Side-chain substitutions in a minibinder against adenylate kinase

The target was adenylate kinase from Oceanidesulfovibrio, or possibly one domain of it.

Target sequence: MSRPMYEHFIKKKYEVEDEDKACTFKSGSGPMRKPRNVVLCGLQGSGRGALAENVAASHDLEIVRPVATAEALEALGQETGRLVILGPEHMDVPDAMTLIPRMGYVFFLMADVPFVIEAREIAEEEERERLAAVFPDLEMRFHALGGLPLSAYRSLEENAAQIAEVLDMCP

Starting binder sequence: MKIIIIIIIIIKIIILKIKKKKVQKKLQKIRNENYGKFNNQKAFQKSYILYIKLYEIDRKLHILEKKLKKELQ

Backbone model:
Amino acid sequence: MSRPMYEHFIKKKYEVEDEDKACTFKSGSGPMRKPRNVVLCGLQGSGRGALAENVAASHDLEIVRPVATAEALEALGQETGRLVILGPEHMDVPDAMTLIPRMGYVFFLMADVPFVIEAREIAEEEERERLAAVFPDLEMRFHALGGLPLSAYRSLEENAAQIAEVLDMCP
Amino acid sequence: MKIIIIIIIIIKIIILKIKKKKVQKKLQKIRNENYGKFNNQKAFQKSYILYIKLYEIDRKLHILEKKLKKELQ
Repeated sequence: MSRPMYEHFIKKKYEVEDEDKACTFKSGSGPMRKPRNVVLCGLQGSGRGALAENVAASHDLEIVRPVATAEALEALGQETGRLVILGPEHMDVPDAMTLIPRMGYVFFLMADVPFVIEAREIAEEEERERLAAVFPDLEMRFHALGGLPLSAYRSLEENAAQIAEVLDMCP
Repeated sequence: MKIIIIIIIIIKIIILKIKKKKVQKKLQKIRNENYGKFNNQKAFQKSYILYIKLYEIDRKLHILEKKLKKELQ
């Protein structure tokens, strides 16, 4: 597995960006909070759907899989009570890096190429190679959203508990 | 059968599980020190790095546990 540079990129980003833009989990002493939406992003095959179903049932959230347009993402920023599932196609939306963090509390369900190949049962060598070729850029884009990383290699229960902890702190 | 290989894999799994528990304790300490609030950029950055470490540990554990299962067949 390639050794990505995004740990360095993440630190550099947070050192130079405005605090209001840098962290989706910012909890202030005042009434200024992000909308109570959960944004779960990641690759197809990372387990977003199963995790979303668990969290949505536990926290009375409505699951949404929006179309990949700026209008759809902006509209969700005006809503509450949603669990929004985002994928690679949403990372190509104009201004995605501004629109997505504004929707609510962002979580990145991390998976690598071997995990996705196995989970999606990708048999064709050409499709596997295409996934591997685009993976580094996609991973970097998901990290750039500044959401809390979760792991496809962890249990559903552990990932859901981590989301619940954030939701309980930010009613 | 390669009993030495199996023993080495088990030792690696144990070491990784211990390392995972250490990282989890560091995360719990950060949460406790911030009273469950995420308003400190330095605390968030430290947490972010630790979650990446957890991901890498879980990935390595997955690989080793599959290899162990194969060697025990």

All structures and outcomes described here were predicted by computation and assessed at the interface, and none was measured.

The first candidate combined R31K and K66H, and predicted affinity was essentially unchanged. In the binder's first helix, Lys31 preserved the salt bridge that arginine had made with target Glu165, suggesting that either positive side chain would serve. In the second helix, His66 gave up a salt bridge to target Glu118. The starting design remained the running best.

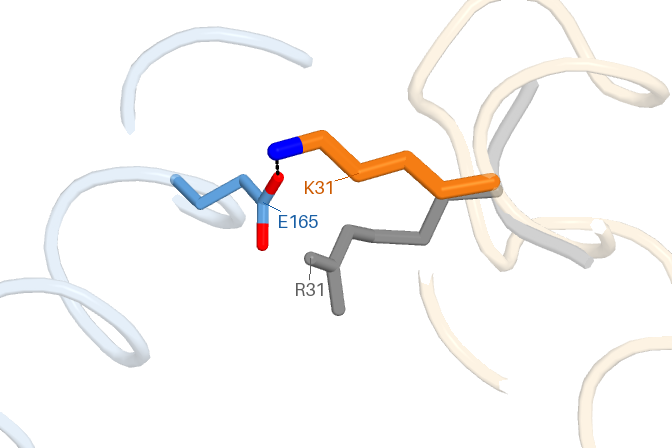
R31K is shown beside target Glu165, with the old side chain in gray, the new one in orange and the target in blue. The close-ups each come from a single predicted structure, whose polar contacts are dashed; only those that persist from model to model count as bonds in the text.

With K37I, E56Y and K60D, predicted affinity rose. None of the original residues had held a steady contact. In a shifted pose, Ile37 in the binder's loop lay against target Leu148 and Tyr56 in the second helix met target Ser2, while Asp60 stayed free. Binder Phe38 also gained target Val166. Better hydrophobic packing around the loop was a plausible cause, although no substitution was isolated. All three were carried forward.

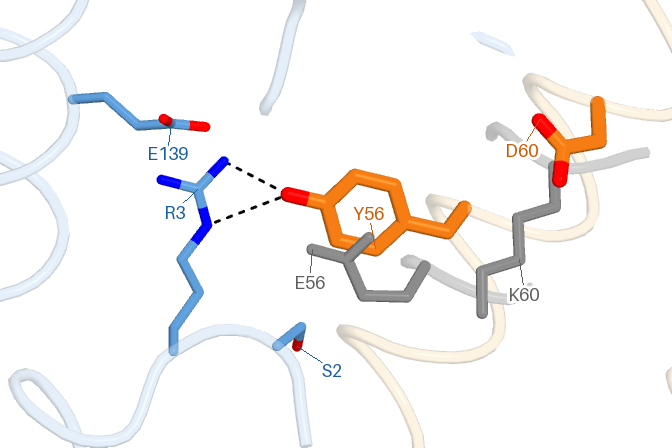
E56Y and K60D are shown with target Ser2, Arg3 and Glu139.

The pair I49P and Y56F was computed to be roughly neutral and was not retained. Binder Pro49 found a contact with target Ile10, and the ring at position 56 moved from target Ser2 to Arg3 and Tyr6. Binder Ile37 meanwhile left target Leu148, which may have offset those gains.

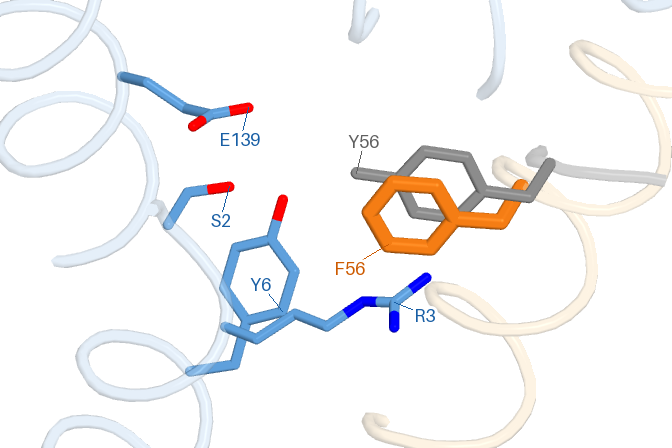
Y56F is shown with target Ser2, Arg3, Tyr6 and Glu139.

Combining F38Y with N39M left predicted affinity about level, and the running best stood. In the binder's loop, tyrosine rested on target Tyr105 and Val166 as phenylalanine had, while Met39 only grazed target Met169. The site appeared to accept either aromatic ring.

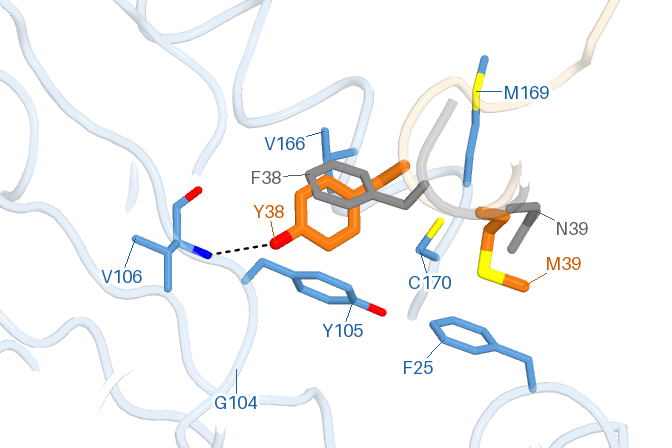
F38Y and N39M are shown with target Tyr105, Val166 and Met169.

The candidate carrying K20I, Q45R and Y55L was expected to be a far weaker binder, and it could not be placed reliably on the target. In the running best, Lys20 and Gln45 made little or no contact, whereas Tyr55 in the second helix lay against target Met110, Ala111, Ser151 and Tyr153 and hydrogen bonded to the Asp112 backbone. Leucine has neither the ring nor the hydroxyl, making Y55L the likeliest, though unproven, cause.

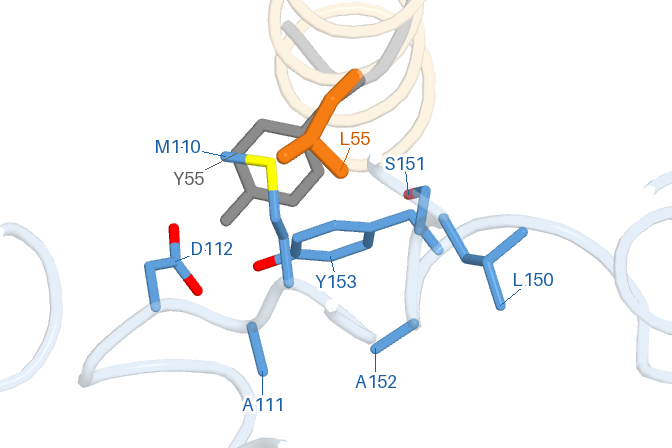
Y55L is laid onto the earlier design's pose, beside target Met110, Asp112 and Tyr153.

Predicted affinity fell with Y48F and Y55W. In the second helix, Phe48 kept target Ile10 and Pro149 but lost Gly147 and, lacking a hydroxyl, the hydrogen bond to His143. Binder Trp55 covered much the same patch as tyrosine but bonded to the backbone of target Met110 instead of Asp112. Aromatic bulk alone seemed insufficient at one or both positions, and the tyrosines were kept.

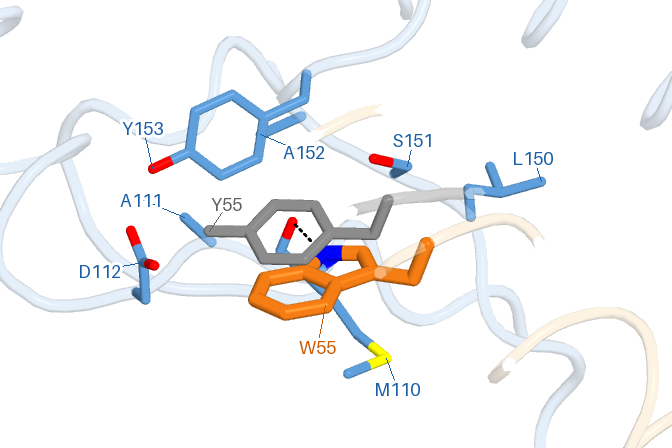
Y55W is shown with target Met110, Asp112, Ser151 and Tyr153.

Together, Y35G, D58E and K66R made no appreciable difference to predicted affinity and were set aside. Where binder Asp58 had touched target Tyr153, the longer glutamate reached a hydrogen bond with Ser151 and a salt bridge with Arg154, but also approached the like charge of Glu158. Binder Arg66 maintained the bridge to target Glu118, and loop position 35 only brushed target Met169 with either residue.

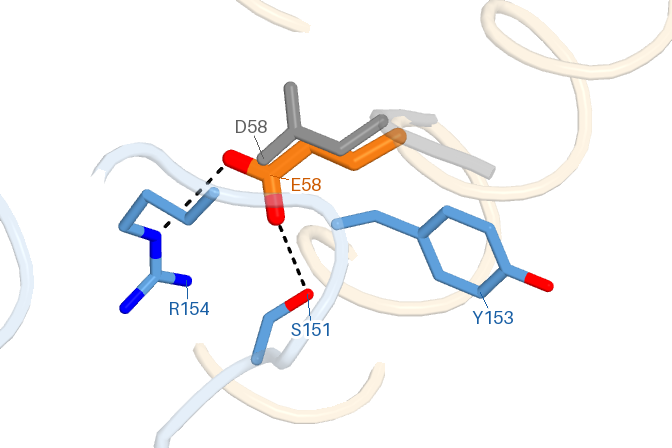
D58E is shown with target Ser151, Tyr153 and Arg154.

Pairing Y51N with D58E was computed to be favorable. In the second helix, Tyr51 had leaned on target Leu148, Pro149 and Gln162; the smaller asparagine kept Pro149 and offered its amide for a hydrogen bond to Gln162. Binder Glu58 again engaged target Ser151 and Arg154. As the pose shifted, binder Phe38 gained target Phe107 and binder Phe44 gained target Gly147. Because D58E had brought no net gain in other company, the benefit probably involved Asn51, alone or with Glu58. This candidate became the running best.

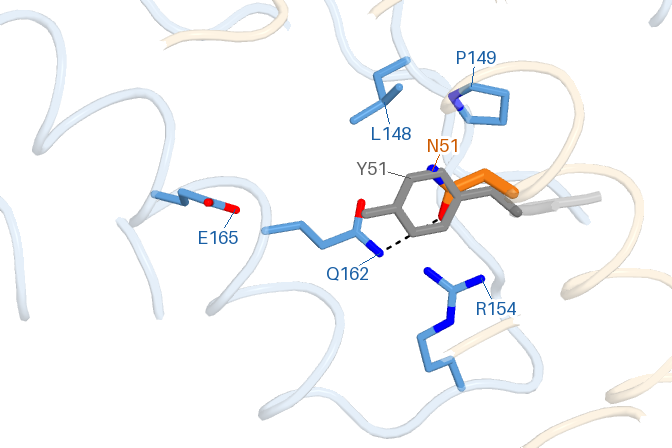
Y51N is shown with target Leu148, Pro149 and Gln162.

With F38H, N39A and E58W, predicted affinity fell sharply. Binder His38 touched target Cys170 but lost Phe107 and Leu148, nonpolar residues probably better matched by phenylalanine. Binder Trp58 lay against target Arg154 and Glu158, without the former salt bridge or the hydrogen bond to Ser151. Either change could have been costly, whereas position 39 had no steady contact before or after.

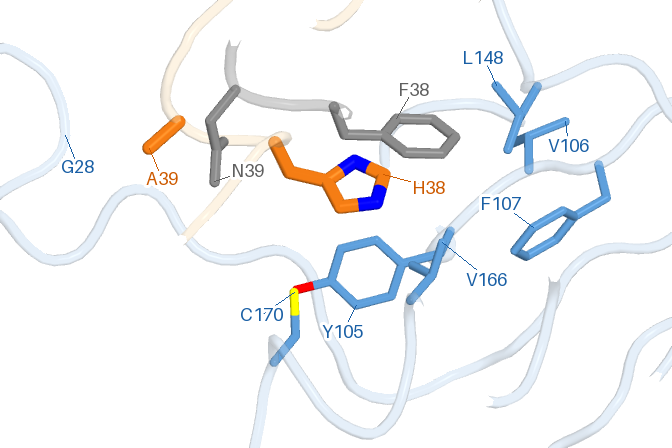
F38H and N39A are shown with target Tyr105, Phe107, Leu148 and Val166.

A candidate bearing I52V, Y56R and E58Q was expected to be a weaker binder. In the second helix, the shorter Val52 exchanged target His143 for Tyr6, and position 56 remained marginal. Binder Gln58 kept the hydrogen bond to target Ser151 but, being neutral, could not form the salt bridge with Arg154. Binder Asn51 also lost its bond to target Gln162, so the penalty may have had several sources.

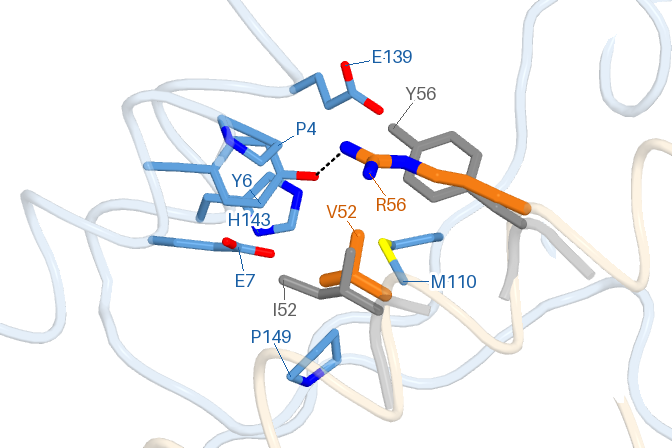
I52V and Y56R are shown with target Tyr6, Glu139, His143 and Pro149.

The substitutions R31Y, I52M and L54F were computed to be unfavorable. Binder Tyr31 traded the salt bridge with target Glu165 for a hydrogen bond to Gln162 and broader packing. Binder Met52 added target Tyr6 and Met110, and Phe54 stayed on target Arg154. The pose shifted, however, separating binder Phe38 from target Leu148 and binder Tyr55 from target Ala111, and breaking the bond from binder Glu58 to target Ser151. The new contacts apparently did not repay these losses.

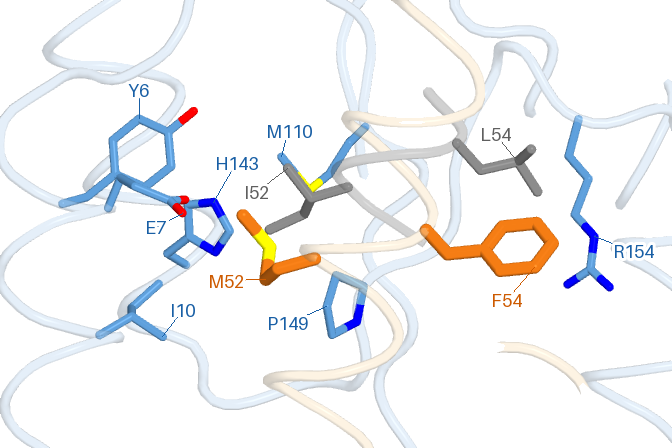
I52M and L54F are shown with target Tyr6, Met110, His143 and Arg154.

Predicted affinity held steady with L54A and L64A, which were not adopted. Binder Ala54 scarcely reached target Arg154, against which leucine had rested, and position 64 had no steady contact in either form. Leu54 therefore seemed dispensable, although a salt bridge gained between binder Lys20 and target Glu158 may have compensated.

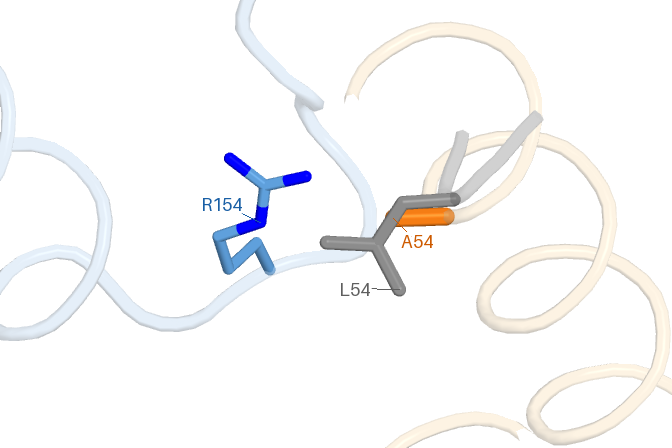
L54A is shown with target Arg154.

The candidate with R31K and I49N was expected to bind about as well as the running best, which it did not replace. Lysine again preserved the salt bridge to target Glu165, and binder position 49 had no stable partner as either isoleucine or asparagine.

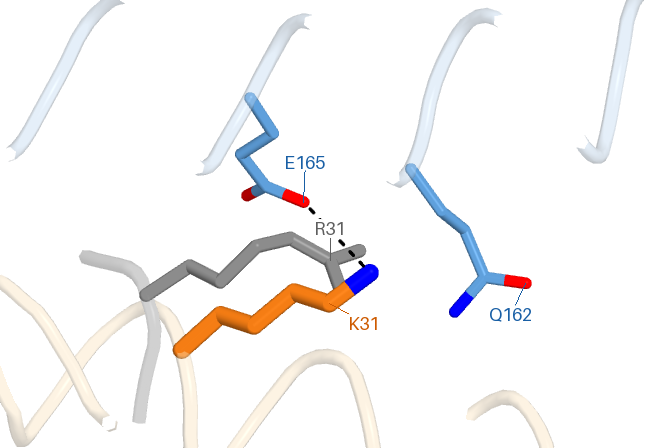
R31K is shown with target Gln162 and Glu165.

Introducing Y48A, I52F and Y55K was computed to be strongly unfavorable. Binder Ala48 retained only target Pro149, losing Ile10, Gly147 and the hydrogen bond to His143. Binder Lys55 formed a salt bridge with target Glu139 but surrendered Ala111, Tyr153 and the Asp112 backbone bond. Binder Phe52 added target Met110, while Glu58 lost its bridge to target Arg154. Removing both tyrosines probably outweighed the gains.

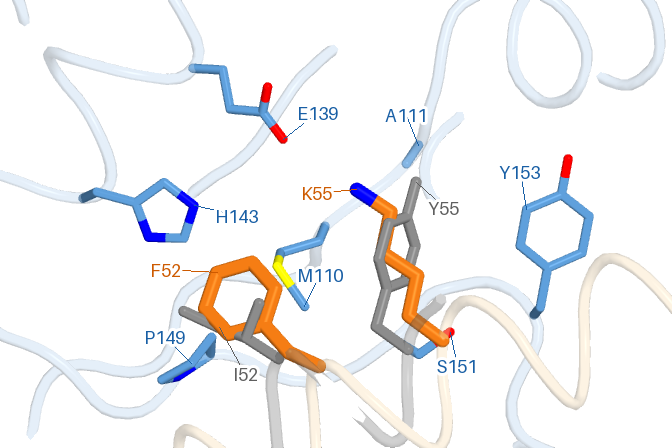
Y55K and I52F are shown with target Met110, Glu139, His143 and Tyr153.

For K12L with F38T, predicted affinity fell. Position 12, in the binder's first helix, made no steady contact either way. The small, polar Thr38 held none of phenylalanine's contacts with target Tyr105, Phe107, Leu148 and Val166, and binder Ile37 and Phe44 also came away from target Leu148. This suggested that the ring helped seat the surrounding segment.

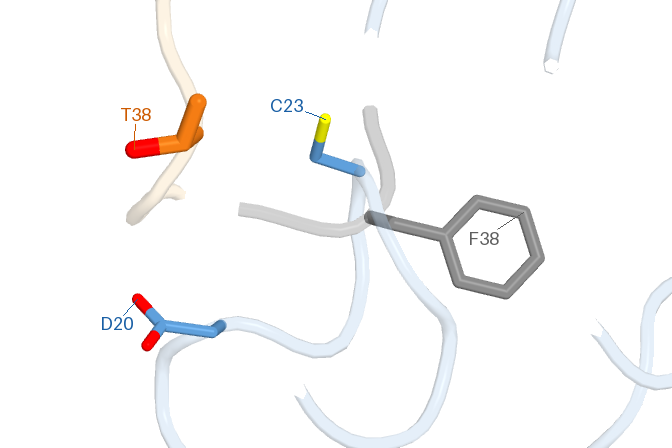
F38T is shown with target Asp20 and Cys23, with the old binder laid onto the new pose.

The combination of I37A, Q45Y and Y55M was expected to give a much weaker binder. Ala37 still touched target Leu148, and binder position 45 remained peripheral. Binder Met55 kept target Met110 and Ser151 but lost Ala111, Tyr153 and the hydrogen bond to Asp112, again implicating the tyrosine without isolating it.

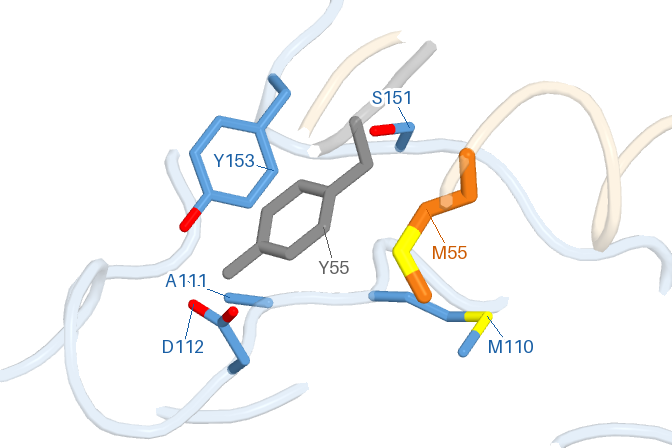
Y55M is shown with target Met110, Ala111, Asp112, Ser151 and Tyr153.

The best design overall thus carried K37I, Y51N, E56Y, D58E and K60D. Its interface was predicted with confidence, and it was expected to be a far stronger binder than the starting design.

Final binder sequence: MKIIIIIIIIIKIIILKIKKKKVQKKLQKIRNENYGIFNNQKAFQKSYILNIKLYYIERDLHILEKKLKKELQ

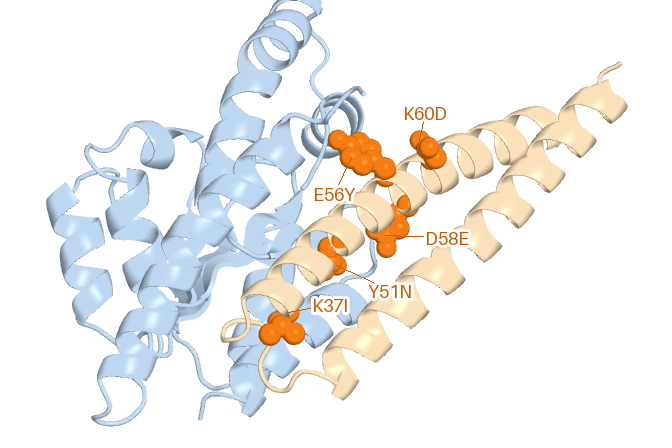
The final complex is shown with the target in pale blue, the binder in pale orange and the side chains that differ from the start as orange spheres.

Taken together, the predictions favored an interface carried by the binder's loop and second helix, although substitutions always came in groups and individual preferences were therefore inferred. Tyrosine was preferred at binder positions 48 and 55, combining ring packing with hydrogen bonds to target His143 and the Asp112 backbone, respectively. Position 38 called for phenylalanine or tyrosine against target Tyr105 and Val166, beside a nonpolar residue at 37 facing target Leu148. Around this core, the predictions favored a positive charge at 31 for target Glu165, asparagine at 51 for target Gln162, isoleucine at 52 for target His143 and Pro149, and glutamate at 58 for target Ser151 and Arg154. They disfavored replacing Tyr48 or Tyr55, placing histidine or threonine at 38, removing the charge at 31 or 58, and adding bulk that displaced established contacts.